# Building an interface on tartrate dehydratase, one side chain at a time

The target is tartrate dehydratase from Thermotoga, an enzyme of the family that removes water from tartrate; the chain used here may be only one domain of it. The binder is a small designed protein of 82 residues. Both the structures and the verdict on each substitution are computed, not measured, so whether any of these designs really binds is unknown.

Target sequence: MIFLIVLKYPVSLNVIRKLKTGDVVYYTGKIVVMDRSVVDILEKYERYEGTKLYDLTGEIVVLGTFRKNKLQFQEMTEELLERLFLLGVNGVILERVRPFSATKRFSRVLFEPLEEIRGTRRVIYKTPDSKKLEELEVEKLVLRVVQDSSGKVYSKV

Starting binder sequence: SVREIVRRDLDELERLIKQESAIVEYRGRRVPLSDAAPVVIAGALIRLARARERGADFDVSPLVERAEAVERAAREVIERLQ

Modelled complex:
């Protein structure tokens, strides 16, 4: 018997906290795809304007850009992941698996895609140098939980 | 209105650019022009994109083009001051 975990946007923090390492989920709904430079802009805007330019609270995020309709993931760092969680992000999809400590500190999760990420794209913001924030609508995107909210890391061994 | 907010904010950034100073007065603070410019431009562009999506009662394209031109002018000043 194959057990399927189905997640639909929006995914509450309560649901996030119940996910365990190794879980395979079918996610339907929005993900936010943005260049890492847009994170700086969102933070600076909030700092100087006192309001959020684009509210990431509760979102599932990929740092990356589309090149020839294929998603190119950007490198994640501990510091950048912490900044995303401080902005209210509930989960991040990463191409490469390595440990990060911020998941436990913020009670959040990391996913790895088990298939190519495809969906309907809508550009929300494009910088003048063509860095983007996009909304991507996906249907039954297959993800694995590679770090859960307790800080456990998925290992095949 | 979205149109007037964007126009006002772009007018303000143009005034800041004309000061030819790396540090400007923005929102009651002394901040780098290199911070203020991208903040103003991002606010303008996302407001215009949202207005277009919601069926704006005005043509957003001229203001998008203006925002992009003001950004280029700001970048030129910022680079000259480095």
């Amino acid at each position: 018997m194959i057990f399927l975990i189905v997640l639909k946007y929006p995914v509450s923090l309560n649901v996030i906290r119940k996910l365990k390492t190794g879980d395979v989920v079918y996610y339907t709904g929005k993900i936010v795809v943005m260049d890492r430079s847009v994170v700086d802009i969102l933070e600076k805007y909030e700092r100087y304007e006192g309001t959020k330019l684009y509210d990431l609270t509760g979102e599932i995020v990929v740092l990356g850009t589309f090149r020839k309709n294929k998603l190119q993931f950007q490198e994640m760092t501990e510091e950048l992941l912490e900044r995303l969680f401080l902005l209210g992000v509930n989960g991040v999809i990463l191409e490469r698996v390595r440990p990060f400590s911020a998941t436990k500190r913020f009670s959040r999760v990391l996913f790895e895609p088990l298939e190519e990420i495809r969906g309907t794209r809508r550009v929300i913001y494009k910088t003048p140098d063509s860095k983007k924030l996009e909304e991507l609508e996906v249907e039954k995107l297959v993800l694995r939980v590679v770090q859960d909210s307790s800080g456990k890391v998925y290992s095949k061994v | 209105s979205v149109r007037e907010i964007v126009r006002r904010d772009l007018d303000e950034l143009e005034r800041l650019i004309k000061q030819e100073s790396a540090i400007v007065e923005y929102r009651g603070r002394r901040v780098p022009l290199s911070d203020a410019a991208p903040v103003v431009i991002a606010g303008a562009l996302i407001r215009l994109a949202r207005a277009r999506e919601r069926g704006a009662d005005f043509d957003v394209s001229p203001l998008v083009e203006r925002a992009e031109a003001v950004e280029r002018a700001a970048r030129e000043v910022i680079e000259r001051l480095q």

In the starting model, the binder's second helix does most of the work, lying against two neighboring parts of the target. One is a helical patch around Lys44, Tyr45, Tyr48 and Glu49, which is rich in aromatic rings and also carries charge. The other is a strand running through Arg122, Ile124 and Tyr125, with Leu53 and Pro128 from nearby loops.

On the helical patch, binder Val39 and Asp35 meet Lys44 and Tyr48, while binder Tyr26, Arg27, Arg29 and Val31 approach from the strands and the loop between them. On the strand side, binder Ala42, Leu45 and Ile46 rest on Tyr125, and binder Glu53 forms a salt bridge with Arg122. The third helix adds one contact, from Glu71 to Pro128.

Each trial below is built on the current lead, the best design so far, and is compared with it.

## Trial 1: L81I

Leu81 sits near the end of the binder's third helix and has no lasting contact with the target. The substitution swaps it for isoleucine, a side chain of the same size and greasiness but a different shape. Predicted binding is essentially unchanged, and the starting design remains the current lead. Ile81 does not reach the target either, which probably explains the flat result.

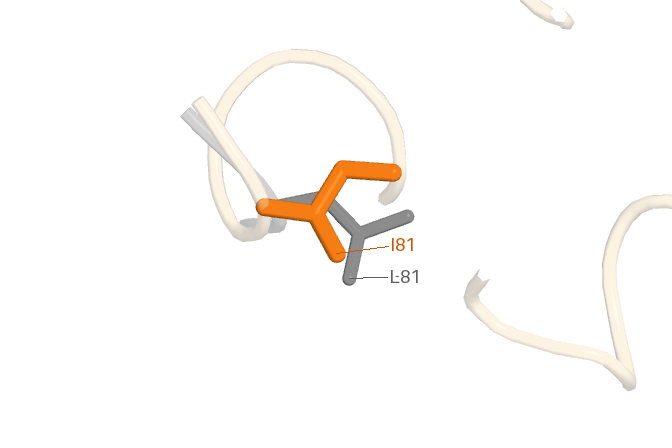
Close-up of L81I, with the old side chain in gray and the new one in orange; no target residue, which would be blue, is close enough to be drawn. Only one of the repeated predictions is pictured each time, with dashes for its possible hydrogen bonds; the discussion ignores those that don't recur across predictions.

## Trial 2: G43I

Gly43 lies in the middle of the binder's second helix, where it only grazes the target's Tyr45 and Leu53. Isoleucine puts a branched, greasy side chain where there was none. Predicted binding is sharply reduced, and the lead stays as it is. The model no longer settles on a trustworthy placement, so there are no new contacts to interpret. A likely reason is bulk: the helix runs close to the target here, and a larger side chain may not fit.

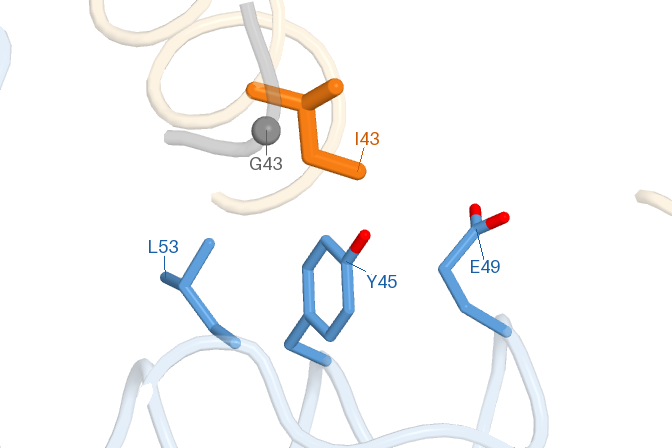
Close-up of G43I, with target residues Tyr45, Glu49 and Leu53.

## Trial 3: V39Q

Val39, also on the second helix, nestles against Lys44, Tyr45 and Tyr48 of the target. Glutamine is longer and ends in a polar amide. With this substitution, predicted binding is far weaker, and the lead is kept. Again the variant has no reliable pose. The inference is that a polar group is poorly suited to a spot where valine offers a compact, greasy surface.

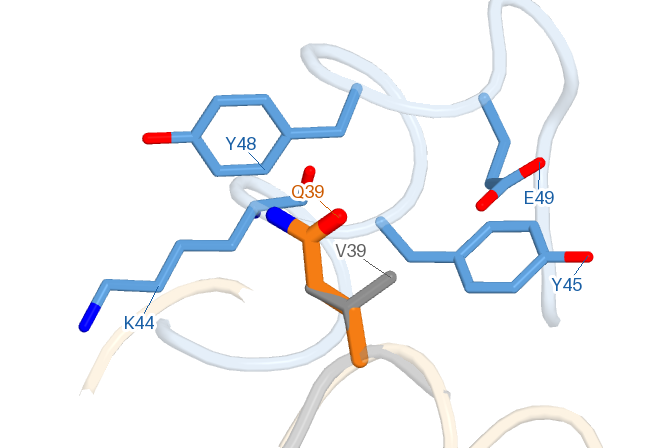
Close-up of V39Q, with the variant laid onto the earlier design's pose, and target residues Lys44, Tyr45, Tyr48 and Glu49.

## Trial 4: Y26T

Tyr26, on the binder's first strand, does two jobs: its ring lies against the target's Tyr48, and it hydrogen-bonds to the target's Glu49. Threonine keeps a hydroxyl but loses the ring and much of the reach. Predicted binding falls steeply, and the lead does not change. No dependable pose remains to show what Thr26 does, but the loss of the aromatic surface facing Tyr48 is a plausible cause.

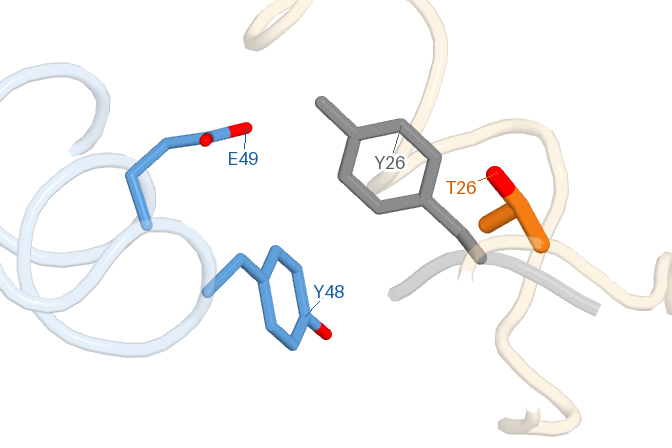
Close-up of Y26T, with target residues Tyr48 and Glu49.

## Trial 5: R47F

Arg47, on the second helix, makes a hydrogen bond to the target's Tyr45. Phenylalanine gives up both the charge and the hydrogen bonding in exchange for a greasy aromatic ring. Predicted binding is clearly improved, and the R47F design becomes the current lead. Phe47 now rests on the target's Leu53, while binder Ile41 and Leu45 lose their contacts with Pro128. The gain probably reflects a greasy ring pairing better with leucine than a charged side chain would.

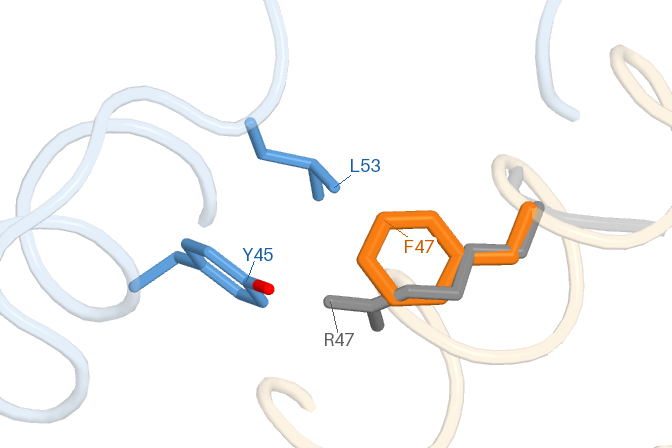
Close-up of R47F, with target residues Tyr45 and Leu53.

## Trial 6: V39Y

This trial returns to Val39, which in the new lead still touches Lys44, Tyr45 and Tyr48 of the target. Tyrosine is much larger and brings an aromatic ring to a neighborhood that already has several. Predicted binding is reduced by a wide margin, and R47F stays in the lead. The model gives no confident arrangement for the variant. Size is the likeliest problem, since a valine-sized space may not admit a tyrosine.

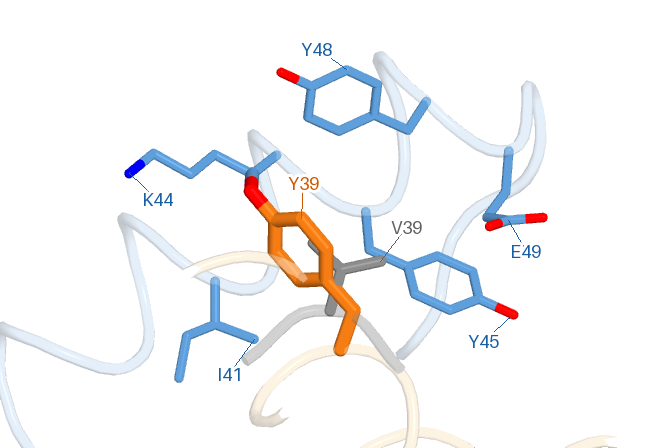
Close-up of V39Y, with target residues Ile41, Lys44, Tyr45, Tyr48 and Glu49.

## Trial 7: D35Y

Asp35 stands near the start of the second helix. It forms a salt bridge with the target's Lys44 and also contacts Tyr48. Tyrosine removes the negative charge and adds a bulky ring. Predicted binding drops heavily, so the lead is retained. With no reliable pose, the new contacts cannot be read, but losing the charge that answers Lys44 is a reasonable explanation.

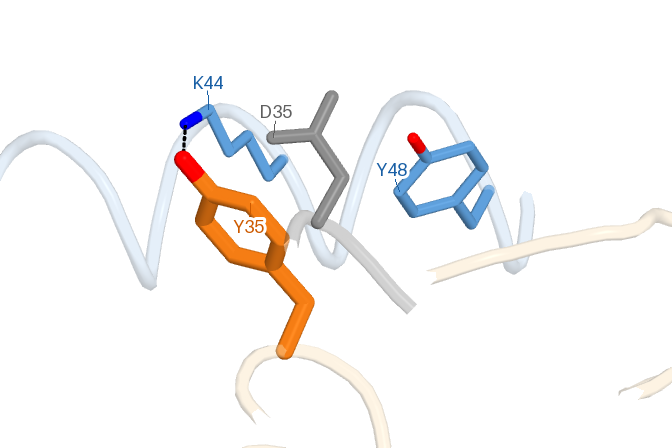
Close-up of D35Y, with target residues Lys44 and Tyr48.

## Trial 8: R3E

Arg3 is on the binder's first helix, without a stable contact to the target. Glutamate reverses its charge from positive to negative. Predicted binding is about the same, and the lead carries on as before. Glu3 makes no steady contact either, so the reversed charge seems to lie too far from the target to matter much.

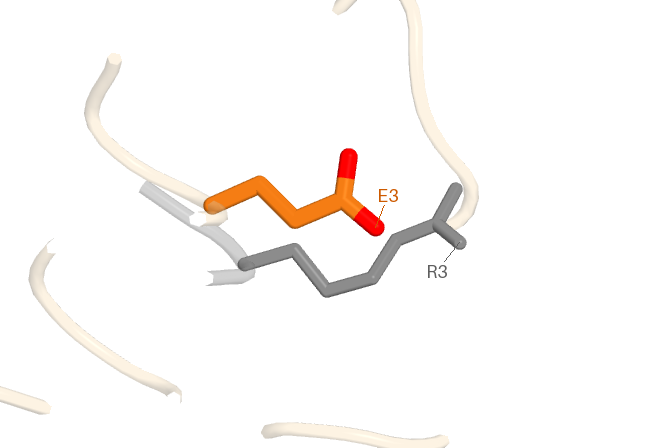
Close-up of R3E; no target residue is close enough to be drawn.

## Trial 9: G43F

Gly43 comes up again, still at the spot where the second helix passes near the target's Tyr45 and Leu53. Phenylalanine is greasy, like isoleucine, but larger and flat. Predicted binding is greatly reduced, and the lead remains R47F. The pose is once more too uncertain to interpret. Both side chains tried here are far bulkier than glycine, which fits the idea that space is short.

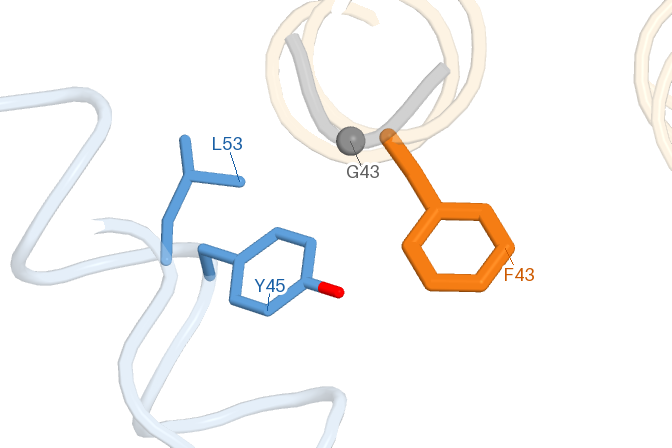
Close-up of G43F, with target residues Tyr45 and Leu53.

## Trial 10: E53Y

Glu53, toward the end of the second helix, holds the target's Arg122 in a salt bridge. Tyrosine has no negative charge but could still lay its ring against the arginine. Predicted binding is much reduced, and the lead is unchanged. Tyr53 does rest against Arg122, and binder Val39 gains a contact with Glu49, yet neither makes up the difference. The lost charge pairing is the likely cost.

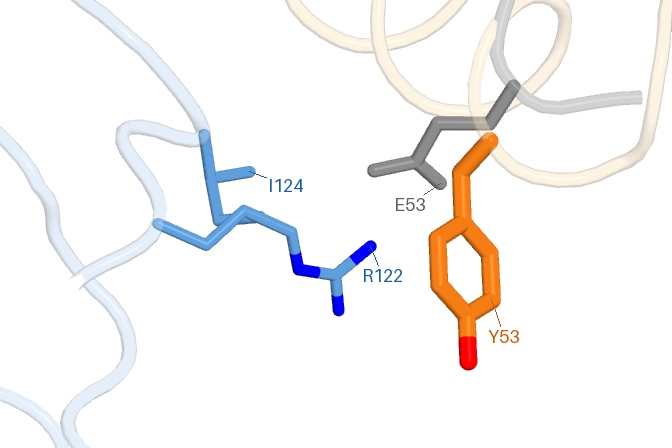
Close-up of E53Y, with target residues Arg122 and Ile124.

## Trial 11: A42S

Ala42 is a small side chain on the second helix, set against the target's Tyr125. Serine is nearly the same size but carries a polar hydroxyl. Predicted binding is strongly reduced, and the lead stands. Ser42 keeps touching Tyr125 and even adds a hydrogen bond to it. Binder Tyr26, Val39 and Ile41 also pick up contacts, while Phe47 lets go of Leu53. That one loss hardly accounts for so large a drop, and the contacts as a whole do not explain it.

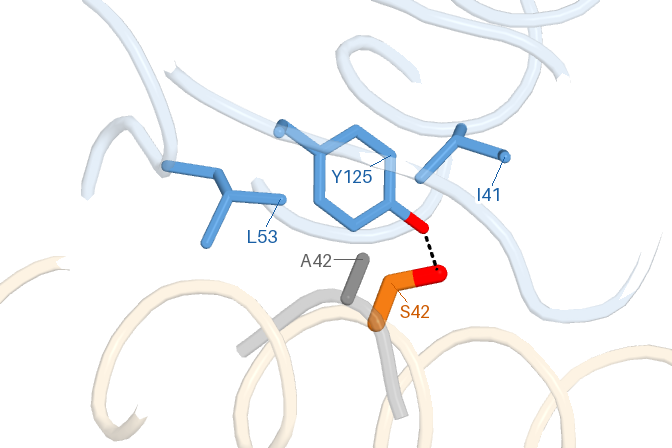
Close-up of A42S, with target residues Ile41, Leu53 and Tyr125.

## Trial 12: V39D

Val39 is tested a third time, still in contact with Lys44, Tyr45 and Tyr48. Aspartate is close to valine in size but negatively charged, and a lysine is nearby. Predicted binding is nonetheless far lower, and R47F is still the lead. No confident pose emerges for Asp39. Having a lysine close by does not appear to pay for placing a charge where a greasy side chain sat.

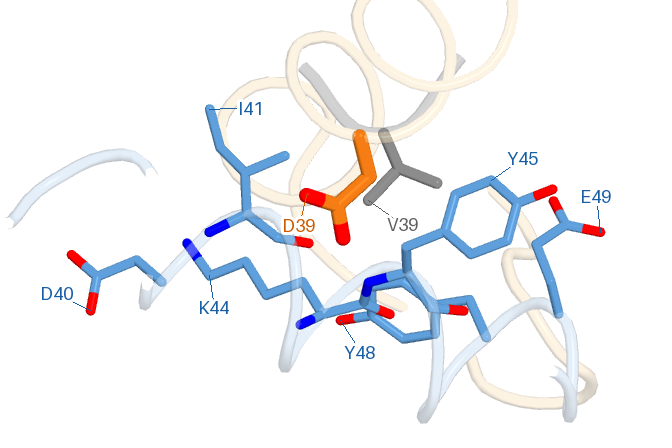
Close-up of V39D, with the variant laid onto the earlier design's pose, and target residues Asp40, Ile41, Lys44, Tyr45, Tyr48 and Glu49.

## Trial 13: I5R

Ile5, on the binder's first helix, has no settled contact with the target. Arginine is longer and positively charged. Predicted binding is improved, and the design with R47F + I5R becomes the current lead. Arg5 forms a salt bridge with the target's Glu49 and a hydrogen bond to Tyr45. Elsewhere, Arg75 gains a contact with Pro128, Asp35 stops touching Tyr48, and Glu53 comes near the target's Glu135, which has the same charge. The opposite charges of Arg5 and Glu49 are the likeliest source of the gain.

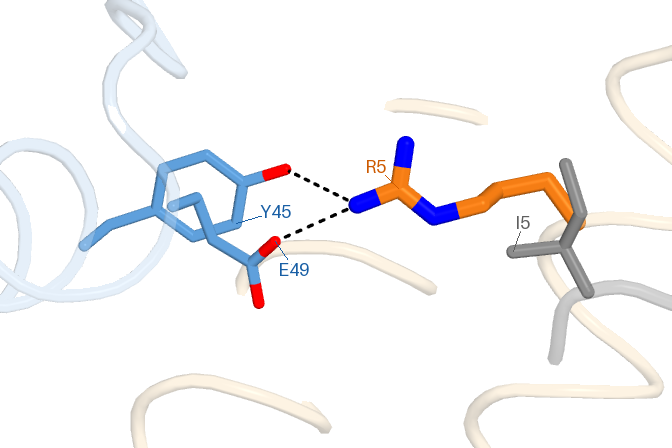
Close-up of I5R, with target residues Tyr45 and Glu49.

## Trial 14: A37Y

Ala37 is on the second helix but makes no lasting contact with the target. Tyrosine is a drastic increase in size. Predicted binding is effectively unchanged, and the lead stays put. Tyr37 finds no steady partner on the target, so it probably points away from the interface.

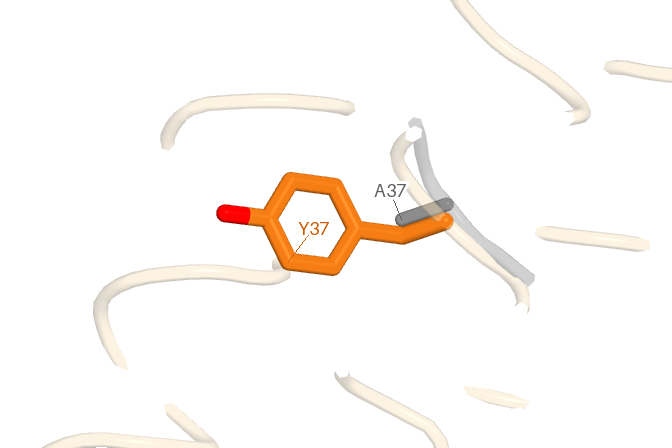
Close-up of A37Y; no target residue is close enough to be drawn.

## Trial 15: F47E

Phe47, introduced earlier, rests on the target's Leu53. Glutamate replaces the ring with a negatively charged, flexible chain. Predicted binding is severely reduced, and the lead is kept. Glu47 has no steady contact, and the whole binder shifts: Arg5 loses both Tyr45 and Glu49, and binder Pro38 leaves the target's Ile41. A charged group is a poor match for leucine, which may be where the trouble begins.

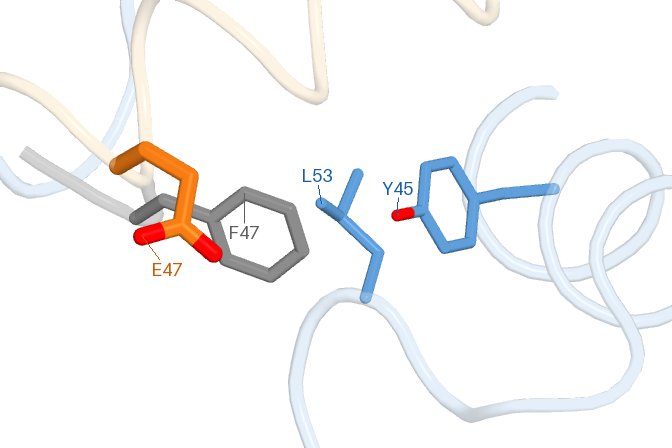
Close-up of F47E, with target residues Tyr45 and Leu53.

## Trial 16: A49K

Ala49, on the second helix, only brushes the target's Ile124. Lysine adds a long chain with a positive charge at its tip, and the target's Arg122 is close. Predicted binding is improved, and R47F + I5R + A49K becomes the current lead. Lys49 lies along Ile124 and hydrogen-bonds to the backbone of Val123, although it also sits near the like-charged Arg122. Asp35 touches Tyr48 again, and Glu53 is no longer close to Glu135. The new contacts along the strand apparently outweigh the repulsion.

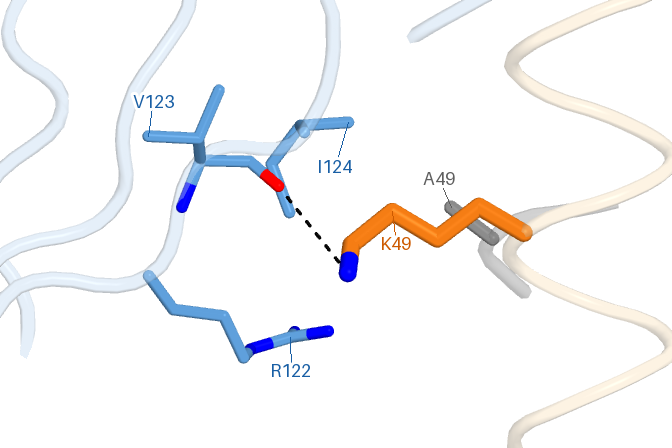
Close-up of A49K, with target residues Arg122, Val123 and Ile124.

## The final design

The best design overall combines R47F + I5R + A49K, and its predicted binding is far better than that of the starting design. The model is confident of its interface.

Final binder sequence: SVRERVRRDLDELERLIKQESAIVEYRGRRVPLSDAAPVVIAGALIFLKRARERGADFDVSPLVERAEAVERAAREVIERLQ

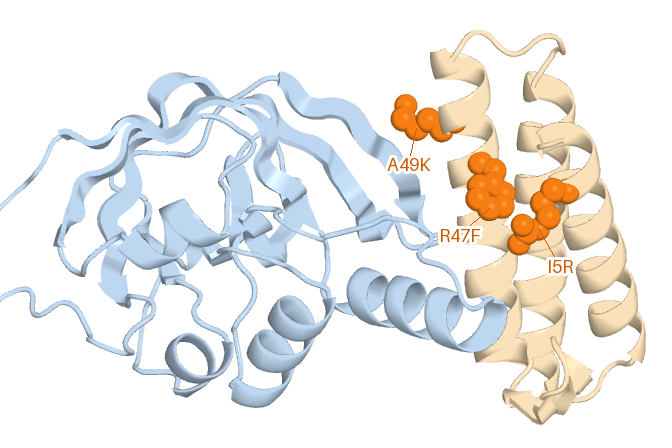
The whole final complex, with the target in pale blue, the binder in pale orange, and the side chains that differ from the start as orange spheres.

## What this target wants from a binder

The predictions favor a helix that stays slim and greasy where it meets the target, with charges placed around it to match the target's own. At position 39, facing Lys44, Tyr45 and Tyr48, valine outperforms a polar, a bulky aromatic and a charged replacement, so a compact greasy side chain is the safe choice. Position 43 favors glycine, as both larger side chains tried there fail. Position 42 favors alanine over serine, for reasons the contacts leave open.

Position 47, beside Leu53, favors phenylalanine over both arginine and glutamate. Position 26 favors tyrosine, whose ring meets Tyr48, though only threonine was tried against it.

Charge should be matched to its partner: negative at position 35 for Lys44 and at position 53 for Arg122, positive at position 5 for Glu49. Lysine at position 49 is favored despite its closeness to Arg122, a reminder that one unfavorable neighbor need not decide the outcome.

What to avoid, then, is bulk at position 43, polarity or extra size at position 39, and the loss of a charge that already has a partner. Positions 3, 37 and 81 tolerate the single change tried at each, so they offer little leverage on predicted binding.